The surface that the binder covers on coproheme decarboxylase, a heme biosynthesis enzyme from Actinomycetota, consists of an exposed helix, a neighbouring loop and a partly hydrophobic recess beside them. All structures and outcomes described here are computed predictions, and real binding may differ.

The target sequence is: MSTGDDVQRSGTSSASAPTSGAQHPAPPTSAARPPAAAAHGGAPHGSGSAAVTDPVAADGRSARELNDELLYTGWSVFAARRPLPADRTEITAEAAALLDGALAKDVYTRGVYEISGYRADADVMIWWTSPDPDLLQETYQRFRQTALGRHLEPVWSAVGLHRPAEFNRNHIPAYVRREDPRGYICVYPFNRSLEWYLLPDYERRGLLAEHGMMGREYEDVRANTVAAFGLGDYEWLLAFEADELHRIVDCIRHLRASATRRHTRLETPFYSGARKPLADVVRALP

The starting design, a 65-residue minibinder, is: MSETEKQLAQLKKFIRELRENGAITEEEYERLMAKADREAAMEDAERGLSNLFDFLMDEFLDDWF

Structure prediction before any mutation:
């Protein structure tokens, strides 16, 4: 319903040098200041929206351009069921070549994650995207056919499709903008209550605004929310990214007080871990 | 309450939260509250209030909404 692509700027643009590798606002103990201008990831940095035509992606694309294109995103979780060979050089190189070659076919791997030990049933997660769902699916199948992939059992998989946000349409998730990945991730699905989609727009706006205000305390945590209707059992998928894992944990605990929680009927499973080079992840497998 | 009055109340609640959070100044708060009242008085109040709400969400809230 928004005509807001041409909205007047309110003028609160701020930067506490958050565009340098530390895009954190001054946190309550170390920096509780709004930056001079909203910069990506700073206080009120995550709040500064650009005009729909301003560049927001690392490759120069605008929010409008990103919202006009399709982008499928997937998280693929695997477990090692049998010990891998002691020498993993060739199987790692084969898998790396697959992932590198997939980039030429518009399948981009945002990260490989070591998630072993956070759950007993999962070891590796891959986050990958493509504008073409068939190429994303093909790459998943080709990965499973590699020597590495044949040692891994699929545990969980989910796919979403980026569409413009219902209300704050000019904000684009970090993965869509190709912002550099952070060192830690937490991925989980969620489904809303049945009533959520029947609420008047003003009620949903109010609930989401409250949720977003609580999230302003965690601007160093990137939330990547994507719709997944019809692509599995989930309505939504969320990937939190941060440079430190405890920030994600604290953010999730904090948001438990949001009234949107009354409208959440499913919120598991969770997969959390560290982003690492593929070789390091493979080396750590049993 | 009418639907417009409920919309306006939700928008004003958000503007108050922005001030309490420190995201806007007292002067900006007063201007936004006055703008919300003006939009509520217009012929197409629903669209005007929605546009202002969405603009503020764009300006002040993160990517995951």
């Amino acid at each position: 319903m928004s005509t807001g692509d041409d909205v007047q700027r309110s003028g609160t643009s701020s930067a506490s040098a958050p565009t340098s590798g530390a895009q954190h606002p001054a946190p309550p103990t170390s920096a509780a200041r709004p930056p001079a201008a909203a910069a990506h990831g700073g206080a009120p940095h995550g709040s500064g929206s650009a005009a729909v035509t301003d560049p927001v992606a690392a490759d120069g694309r605008s929010a409008r351009e990103l919202n006009d294109e399709l982008l499928y995103t997937g998280w693929s979780v695997f477990a090692a069921r049998r010990p891998l060979p002691a020498d993993r050089t060739e199987i790692t190189a084969e898998a790396a070549a697959l992932l590198d070659g997939a980039l030429a076919k518009d399948v981009y791997t945002r990260g490989v994650y070591e998630i072993s030990g956070y759950r007993a049933d999962a070891d590796v997660m891959i986050w990958w995207t493509s504008p073409d769902p068939d190429l994303l699916q093909e790459t998943y199948q080709r990965f499973r056919q590699t020597a590495l992939g044949r040692h891994l059992e699929p545990v969980w998989s989910a796919v979403g499709l980026h569409r413009p946000a219902e209300f704050n349409r000019n904000h684009i998730p970090a993965y869509v903008r190709r912002e550099d990945p952070r060192g830690y991730i937490c991925v989980y699905p969620f489904n809303r209550s049945l009533e959520w989609y029947l609420l008047p727009d003003y009620e949903r706006r109010g609930l989401l605004a409250e949720h977003g205000m609580m999230g302003r305390e965690y601007e160093d945590v990137r939330a990547n929310t994507v719709a997944a209707f019809g692509l599995g059992d989930y309505e939504w998928l969320l990937a939190f990214e941060a440079d430190e894992l405890h920030r994600i944990v604290d953010c999730i605990r904090h948001l438990r007080a949001s009234a949107t929680r009354r409208h959440t009927r499913l919120e598991t499973p969770f997969y959390s871990g560290a982003r690492k080079p593929l070789a390091d992840v493979v080396r750590a497998l049993p | 309450m009418s639907e417009t009055e409920k919309q306006l109340a939700q928008l004003k609640k958000f503007i108050r939260e922005l001030r309490e959070n420190g995201a806007i100044t007292e002067e900006e708060y007063e201007r936004l509250m006055a703008k919300a009242d003006r939009e509520a008085a217009m012929e197409d109040a629903e669209r005007g209030l929605s546009n202002l709400f969405d603009f503020l969400m764009d300006e002040f809230l993160d990517d995951w909404f």

The binder's first helix lies along target Tyr202, Ala209 and Met213. Its third helix spans target Arg205 and the loop from Phe167 to Asn170, and its C-terminal tail reaches the recess around target His211.

The first candidate changes Phe60 to Leu at the end of the third helix, where the binder's backbone hydrogen bonds to target Arg216. Predicted binding is reduced. The hydrogen bond survives, but the binder shifts and its Glu17 leaves target Met213, so the ring may help to position the helices.

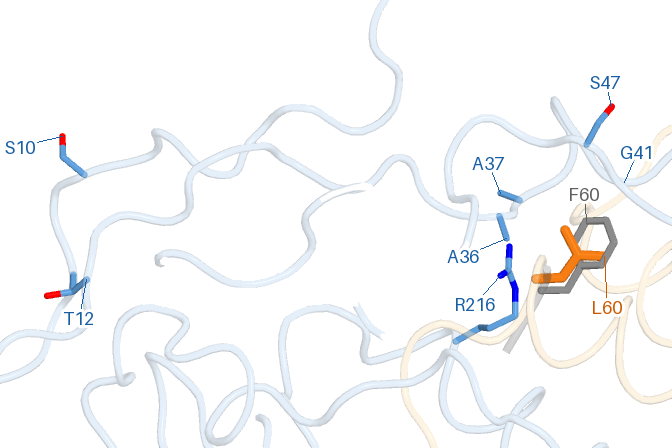
Phe60 to Leu near target Arg216, with the old side chain in gray, the new one in orange and target residues in blue. The close-ups each come from a single predicted structure, whose polar contacts are dashed; the discussion ignores those that don't recur across predictions.

The second candidate combines Phe14 to Leu, Phe55 to Tyr and Asp58 to Leu. Phe14, in the first helix, rests on target Ala209 and Met213; in the third, Phe55 has no stable partner and Asp58 hydrogen bonds to target Arg169 and Asn170. Together they reduce predicted binding. Leu14 and Tyr55 only graze the target, while Leu58 meets the loop without hydrogen bonding. Either the smaller side chain at 14 or the missing carboxylate could be responsible.

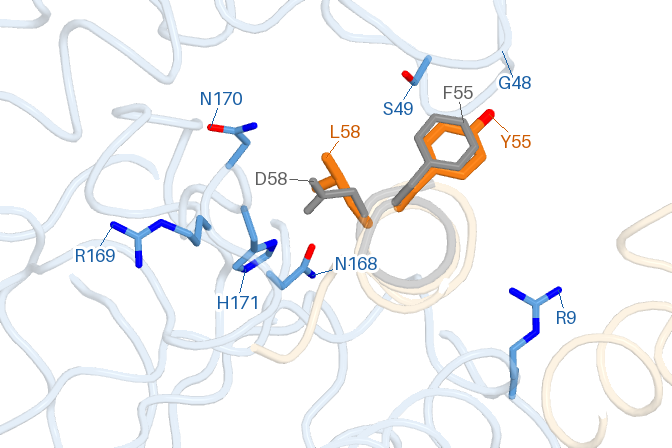
Asp58 to Leu and Phe55 to Tyr, with target Gly48, Ser49 and Asn168 through His171.

Phe53, which lies against target Arg205 and Ala209 from the third helix, is next changed to Tyr. The result is reduced predicted binding. Tyrosine keeps both partners, but binder Ser50 loses its hydrogen bond to Arg205, suggesting that the added hydroxyl fits only if the helix moves.

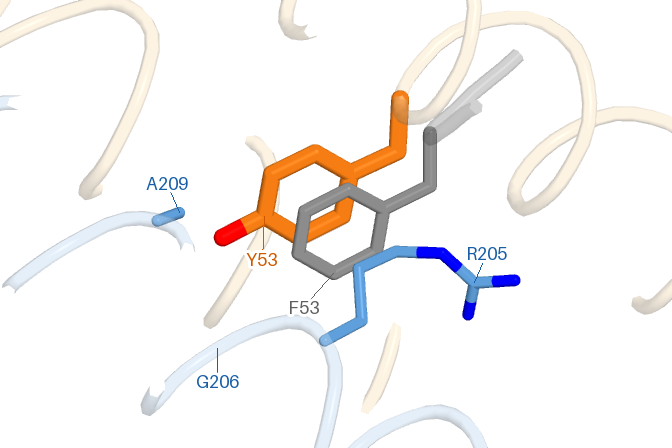
Phe53 to Tyr, with target Arg205, Gly206 and Ala209.

Another candidate changes Ser50 to Asp, Asp63 to Phe and Trp64 to Phe. Ser50 hydrogen bonds to target Arg205; in the tail, Asp63 touches target His171 and Trp64 sits among His211, Gly215, Ala223 and Leu255. Predicted binding improves, and all three mutations are kept. Asp50 forms a salt bridge with Arg205, Phe63 covers target Gly212, and binder Asp62 pairs with target Arg222, although Phe64 makes only faint contact. The new charge pairs and the ring at 63 may outweigh the loss of tryptophan, but their shares cannot be separated.

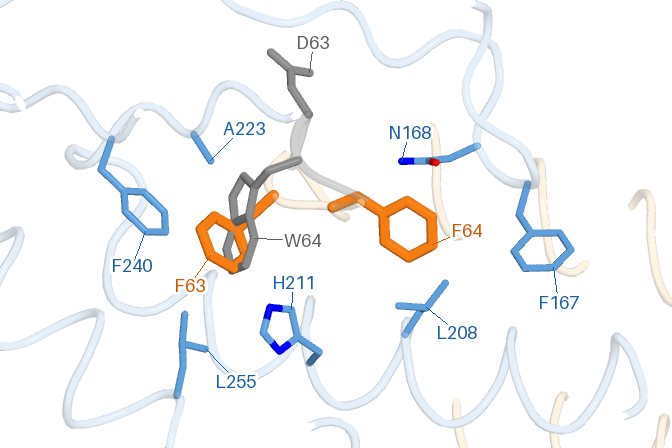
Trp64 to Phe and Asp63 to Phe, with target Leu208, His211, Ala223 and Leu255.

On this background, Met57 to Phe replaces a third-helix side chain touching target Phe167 and Leu208. This reduces predicted binding. The ring meets target Asn168, Leu208 and Ala209 as the binder shifts; flexible methionine probably fits better between loop and helix.

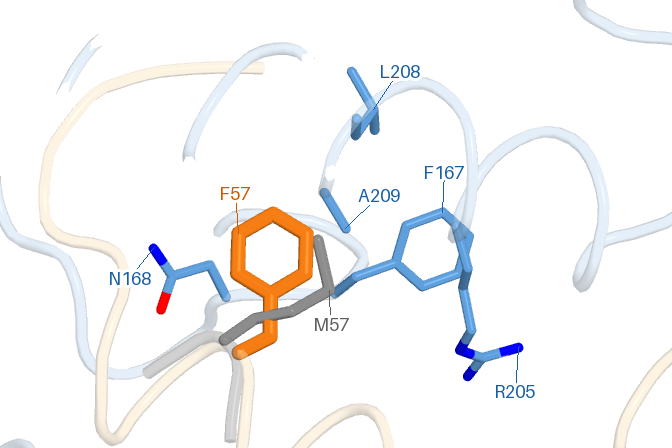
Met57 to Phe, with target Phe167, Asn168, Leu208 and Ala209.

Met57 to Phe then recurs alongside Glu28 to Gln and Phe60 to Tyr. Glu28, in the second helix, has no lasting target contact, and Phe60 makes its backbone bond to target Arg216. Predicted binding is again reduced. Gln28 hydrogen bonds to the backbone of target His45, Tyr60 retains the Arg216 bond, and Phe57 makes wider contact than methionine. Given its effect alone, Phe57 is nevertheless the likeliest liability.

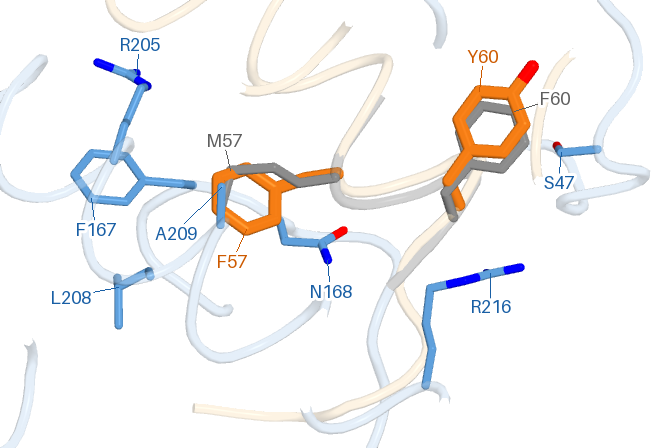
Met57 to Phe and Phe60 to Tyr, with target Phe167, Asn168, Leu208 and Arg216.

The next candidate pairs Gln10 to Ile with Phe64 to Tyr. Gln10 lies against target Tyr202, while Phe64 just brushes target Leu208 and Thr225. The pair improves predicted binding and is carried forward. Ile10 contacts target Tyr202 and Glu203, binder Glu3 gains a hydrogen bond to Tyr202, and Tyr64 hydrogen bonds to target Asn168. A nonpolar neighbour for the target's ring and a hydroxyl beside its polar loop could each contribute.

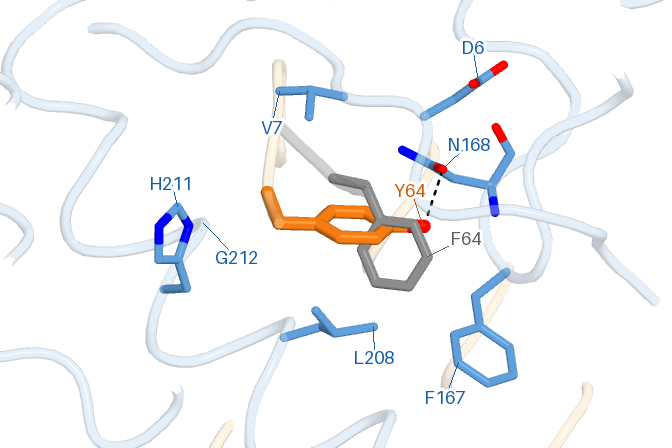
Phe64 to Tyr, with target Phe167, Asn168, Leu208 and His211.

Leu18 to Phe, Glu59 to Asp and Asp62 to Glu are tried together. Leu18 touches target Met213, whereas in this model Glu59 only skims target His45 and Ser47, and Asp62 skims His171 and Glu219. Relative to the best design so far, predicted binding is reduced. Asp59 hydrogen bonds to His45 and Glu62 to the backbone of target Ala223. Phe18 stays on Met213, but binder Glu17 and Asn21 lose it, perhaps crowded out by the ring.

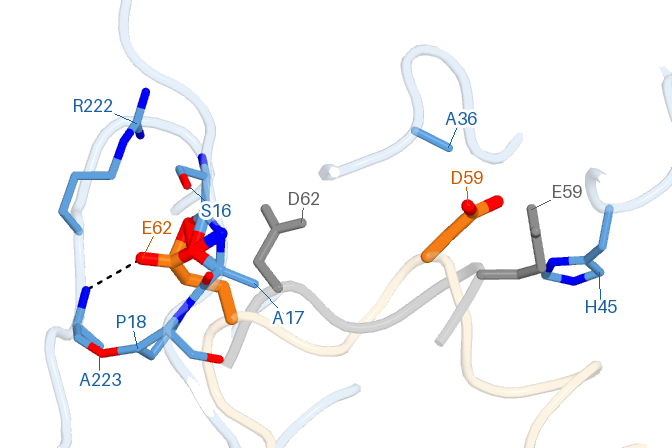
Asp62 to Glu and Glu59 to Asp, with target Pro18, His45, Arg222 and Ala223.

A further candidate changes Glu3 to Ile, Asp54 to Glu and Leu61 to Met. Glu3 hydrogen bonds to target Tyr202, Asp54 forms a salt bridge with target Arg205, and Leu61 lies along the target helix from Ala209 to Arg216. Predicted binding is essentially unchanged, and the mutations are not kept. Ile3 still touches Tyr202, Glu54 trades the salt bridge for a hydrogen bond to the backbone of target Arg169, and Met61 covers much the same surface. Gains and losses may cancel.

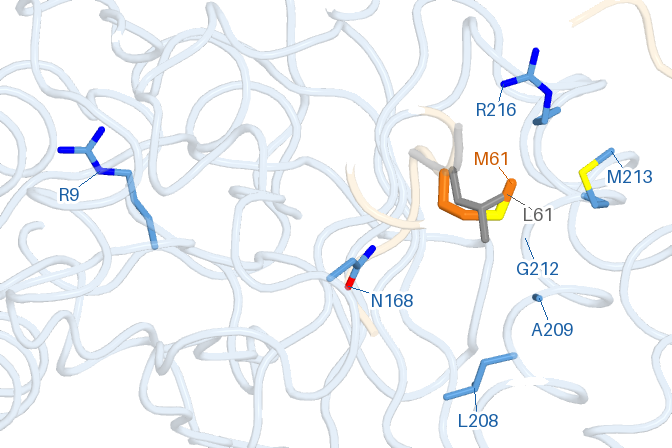
Leu61 to Met, with target Ala209, Gly212, Met213 and Arg216.

Asp50 to Ser removes a salt bridge to target Arg205, and is combined with Phe60 to Tyr, at a position touching target His45 and Arg216. These leave predicted binding about the same, so Asp50 and Phe60 remain. Ser50 hydrogen bonds to Arg205 and Tyr60 preserves the backbone bond to Arg216. A small polar residue at 50 and an aromatic one at 60 appear sufficient.

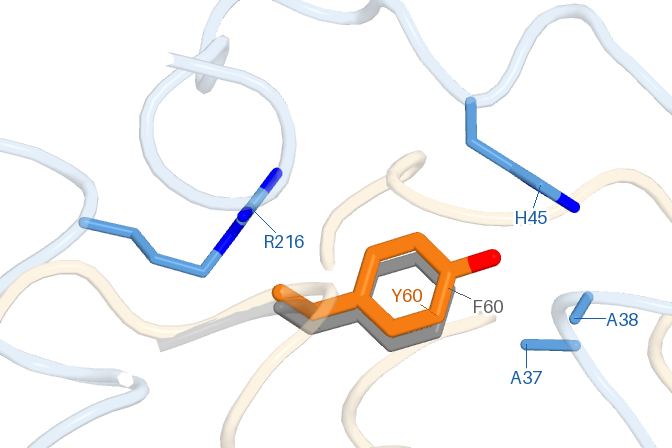
Phe60 to Tyr, with target His45 and Arg216.

Glu28 to Gln is now made alone, where the glutamate lightly brushes target Ala38 and His45. Predicted binding is improved, and Gln28 joins the best design so far. The glutamine has no persistent target partner, and the contacts do not explain the benefit of removing this charge.

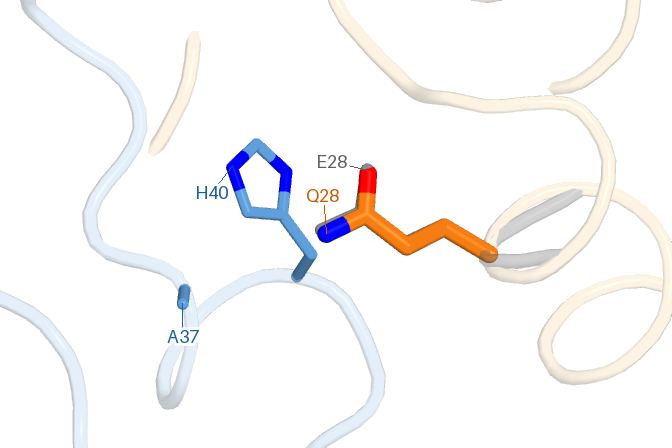
Glu28 to Gln, with target Ala37 and His40 and the old binder overlaid on the new pose.

The following candidate changes Asn21 to Gln, Phe60 to Leu and Phe63 to Lys. Asn21 and the backbone of Phe60 hydrogen bond to target Arg216, and Phe63 lies over target His211, Gly212 and Gly215. Here predicted binding is greatly reduced. Gln21 touches target Met213, but the bonds to Arg216 disappear, and Lys63 merely grazes target His171. A charged side chain probably suits the recess poorly, though Leu60 is already unfavourable alone.

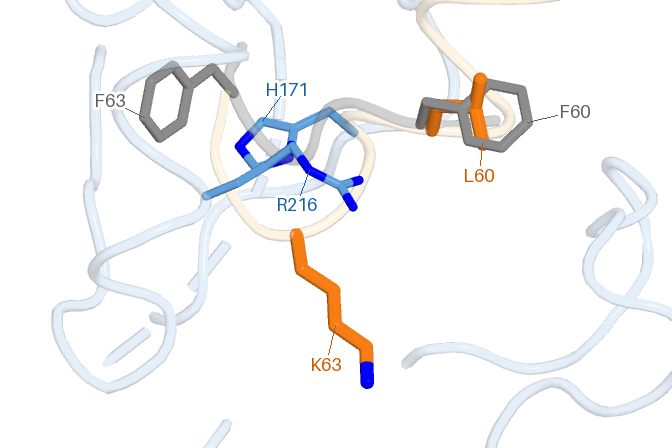
Phe63 to Lys and Phe60 to Leu, with target His171 and Arg216 and the old binder overlaid on the new pose.

Phe55 to Val and Tyr64 to Ile exchange rings for branched side chains. Phe55 now touches target Pro44, while Tyr64 hydrogen bonds to the backbone of target Arg163 and nestles among Pro164, Ala165, His171, Pro173 and Thr225. The exchange reduces predicted binding. Val55 loses steady contact, and Ile64 moves to target Asn168 and Leu208. Isoleucine plausibly lacks the reach and the hydroxyl to hold the loop, although Val55 may share the cost.

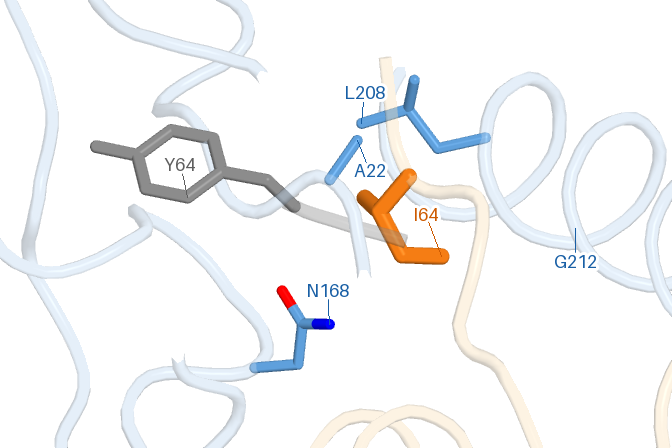
Tyr64 to Ile, with target Asn168, Leu208 and Gly212 and the old binder overlaid on the new pose.

Glu17 to Met, Leu32 to Thr and Phe63 to Trp come next. Glu17 rests on target Met213, Leu32 in the second helix scarcely reaches target Gly41, and Phe63 covers target His211, Gly212 and Gly215. With this set, predicted binding improves, and all three are retained. Met17 spans target Glu210 and Met213, while Thr32 has no stable partner. Trp63 extends to target Ala223, Cys251 and Leu255, much as Trp64 does in the starting design. Refilling the recess while Tyr64 holds the loop is a plausible explanation, but Trp63 is not tested alone.

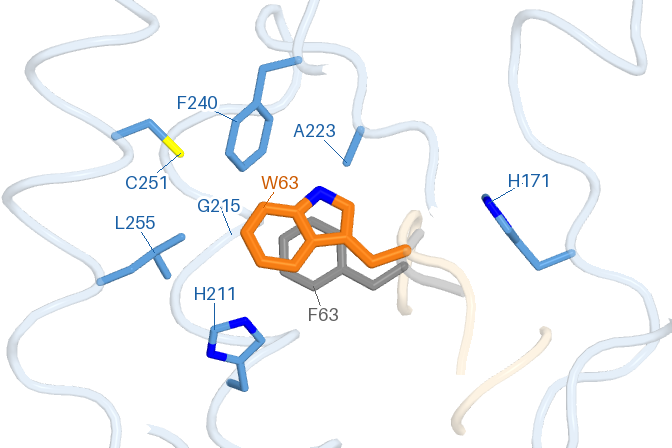
Phe63 to Trp, with target His211, Gly215, Ala223, Cys251 and Leu255.

Another combination is Gln7 to Tyr, Lys35 to Asn and Asp50 to Trp. Gln7 contacts target Tyr202, Lys35 in the second helix has no regular partner, and Asp50 pairs with target Arg205. A large reduction in predicted binding follows. Tyr7 and Trp50 keep the same neighbours and Asn35 stays free, but the salt bridge is gone, and binder Asp54, Asp58 and Tyr64 lose contacts with the target loop. Bulk at 50 or 7 may lever the binder out of place.

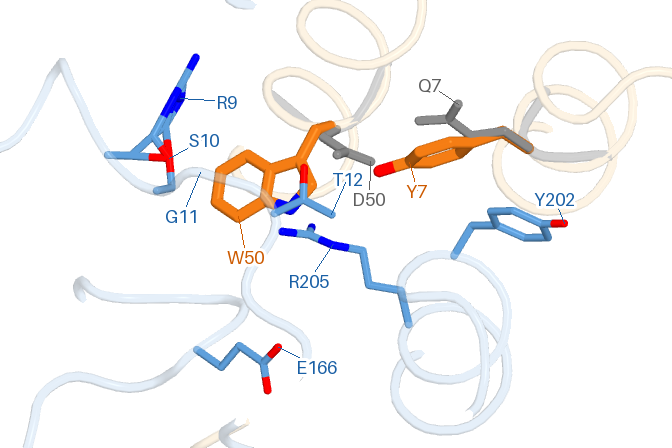
Asp50 to Trp and Gln7 to Tyr, with target Tyr202 and Arg205 and the old binder overlaid on the new pose.

Lys35 to Gln is tried with Phe55 to Trp and Asp62 to Gly. Lys35 remains outside the interface, Phe55 lies against target Ala43, His45 and Gly46, and Asp62 forms a salt bridge with target Arg222. Predicted binding is reduced. Gln35 finds no partner, Trp55 moves to target Ala32 through Pro34, and Gly62 cannot make the salt bridge. Binder Trp63 also loses target His211 and Asn168, suggesting that glycine loosens the tail.

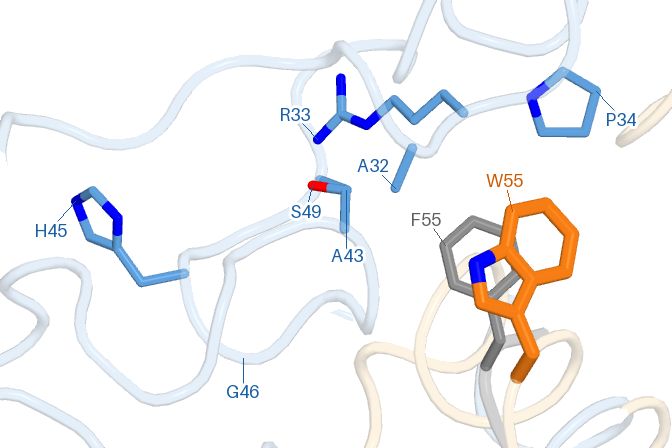
Phe55 to Trp, with target Ala32, Arg33, Pro34, Ala43 and His45.

The best design overall carries Gln10 to Ile, Glu17 to Met, Glu28 to Gln, Leu32 to Thr, Ser50 to Asp, Asp63 to Trp and Trp64 to Tyr. Its predicted binding is greatly improved over the start, and its interface is modelled with confidence.

Its sequence is: MSETEKQLAILKKFIRMLRENGAITEEQYERTMAKADREAAMEDAERGLDNLFDFLMDEFLDWYF

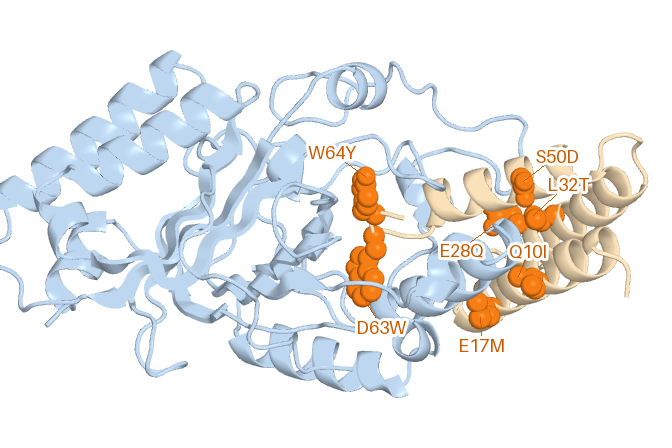
The final complex, with the target in pale blue, the binder in pale orange and side chains that differ from the start as orange spheres.

Against this target, the predictions favour a largely nonpolar face along the exposed helix: binder Ile10 at target Tyr202, and binder Phe14, Met17, Leu18, Phe53 and Leu61 around target Ala209 and Met213. Polar partners border this face, with binder Asp50 and Asp54 at target Arg205, Asn21 at Arg216, Asp62 at Arg222 and Asp58 at the loop around Asn170. In the tail, they favour a large aromatic residue at 63 for the recess and tyrosine at 64 for the target backbone near Arg163, although these preferences rest on combined mutations.

Single mutations favour Phe over Tyr at binder position 53, Met over Phe at 57, Phe over Leu at 60 and, for no evident structural reason, Gln over Glu at 28. The combinations caution, less directly, against bulky rings at 7 and 50, leucine at 14 and 58, glycine at 62, lysine at 63 and isoleucine at 64.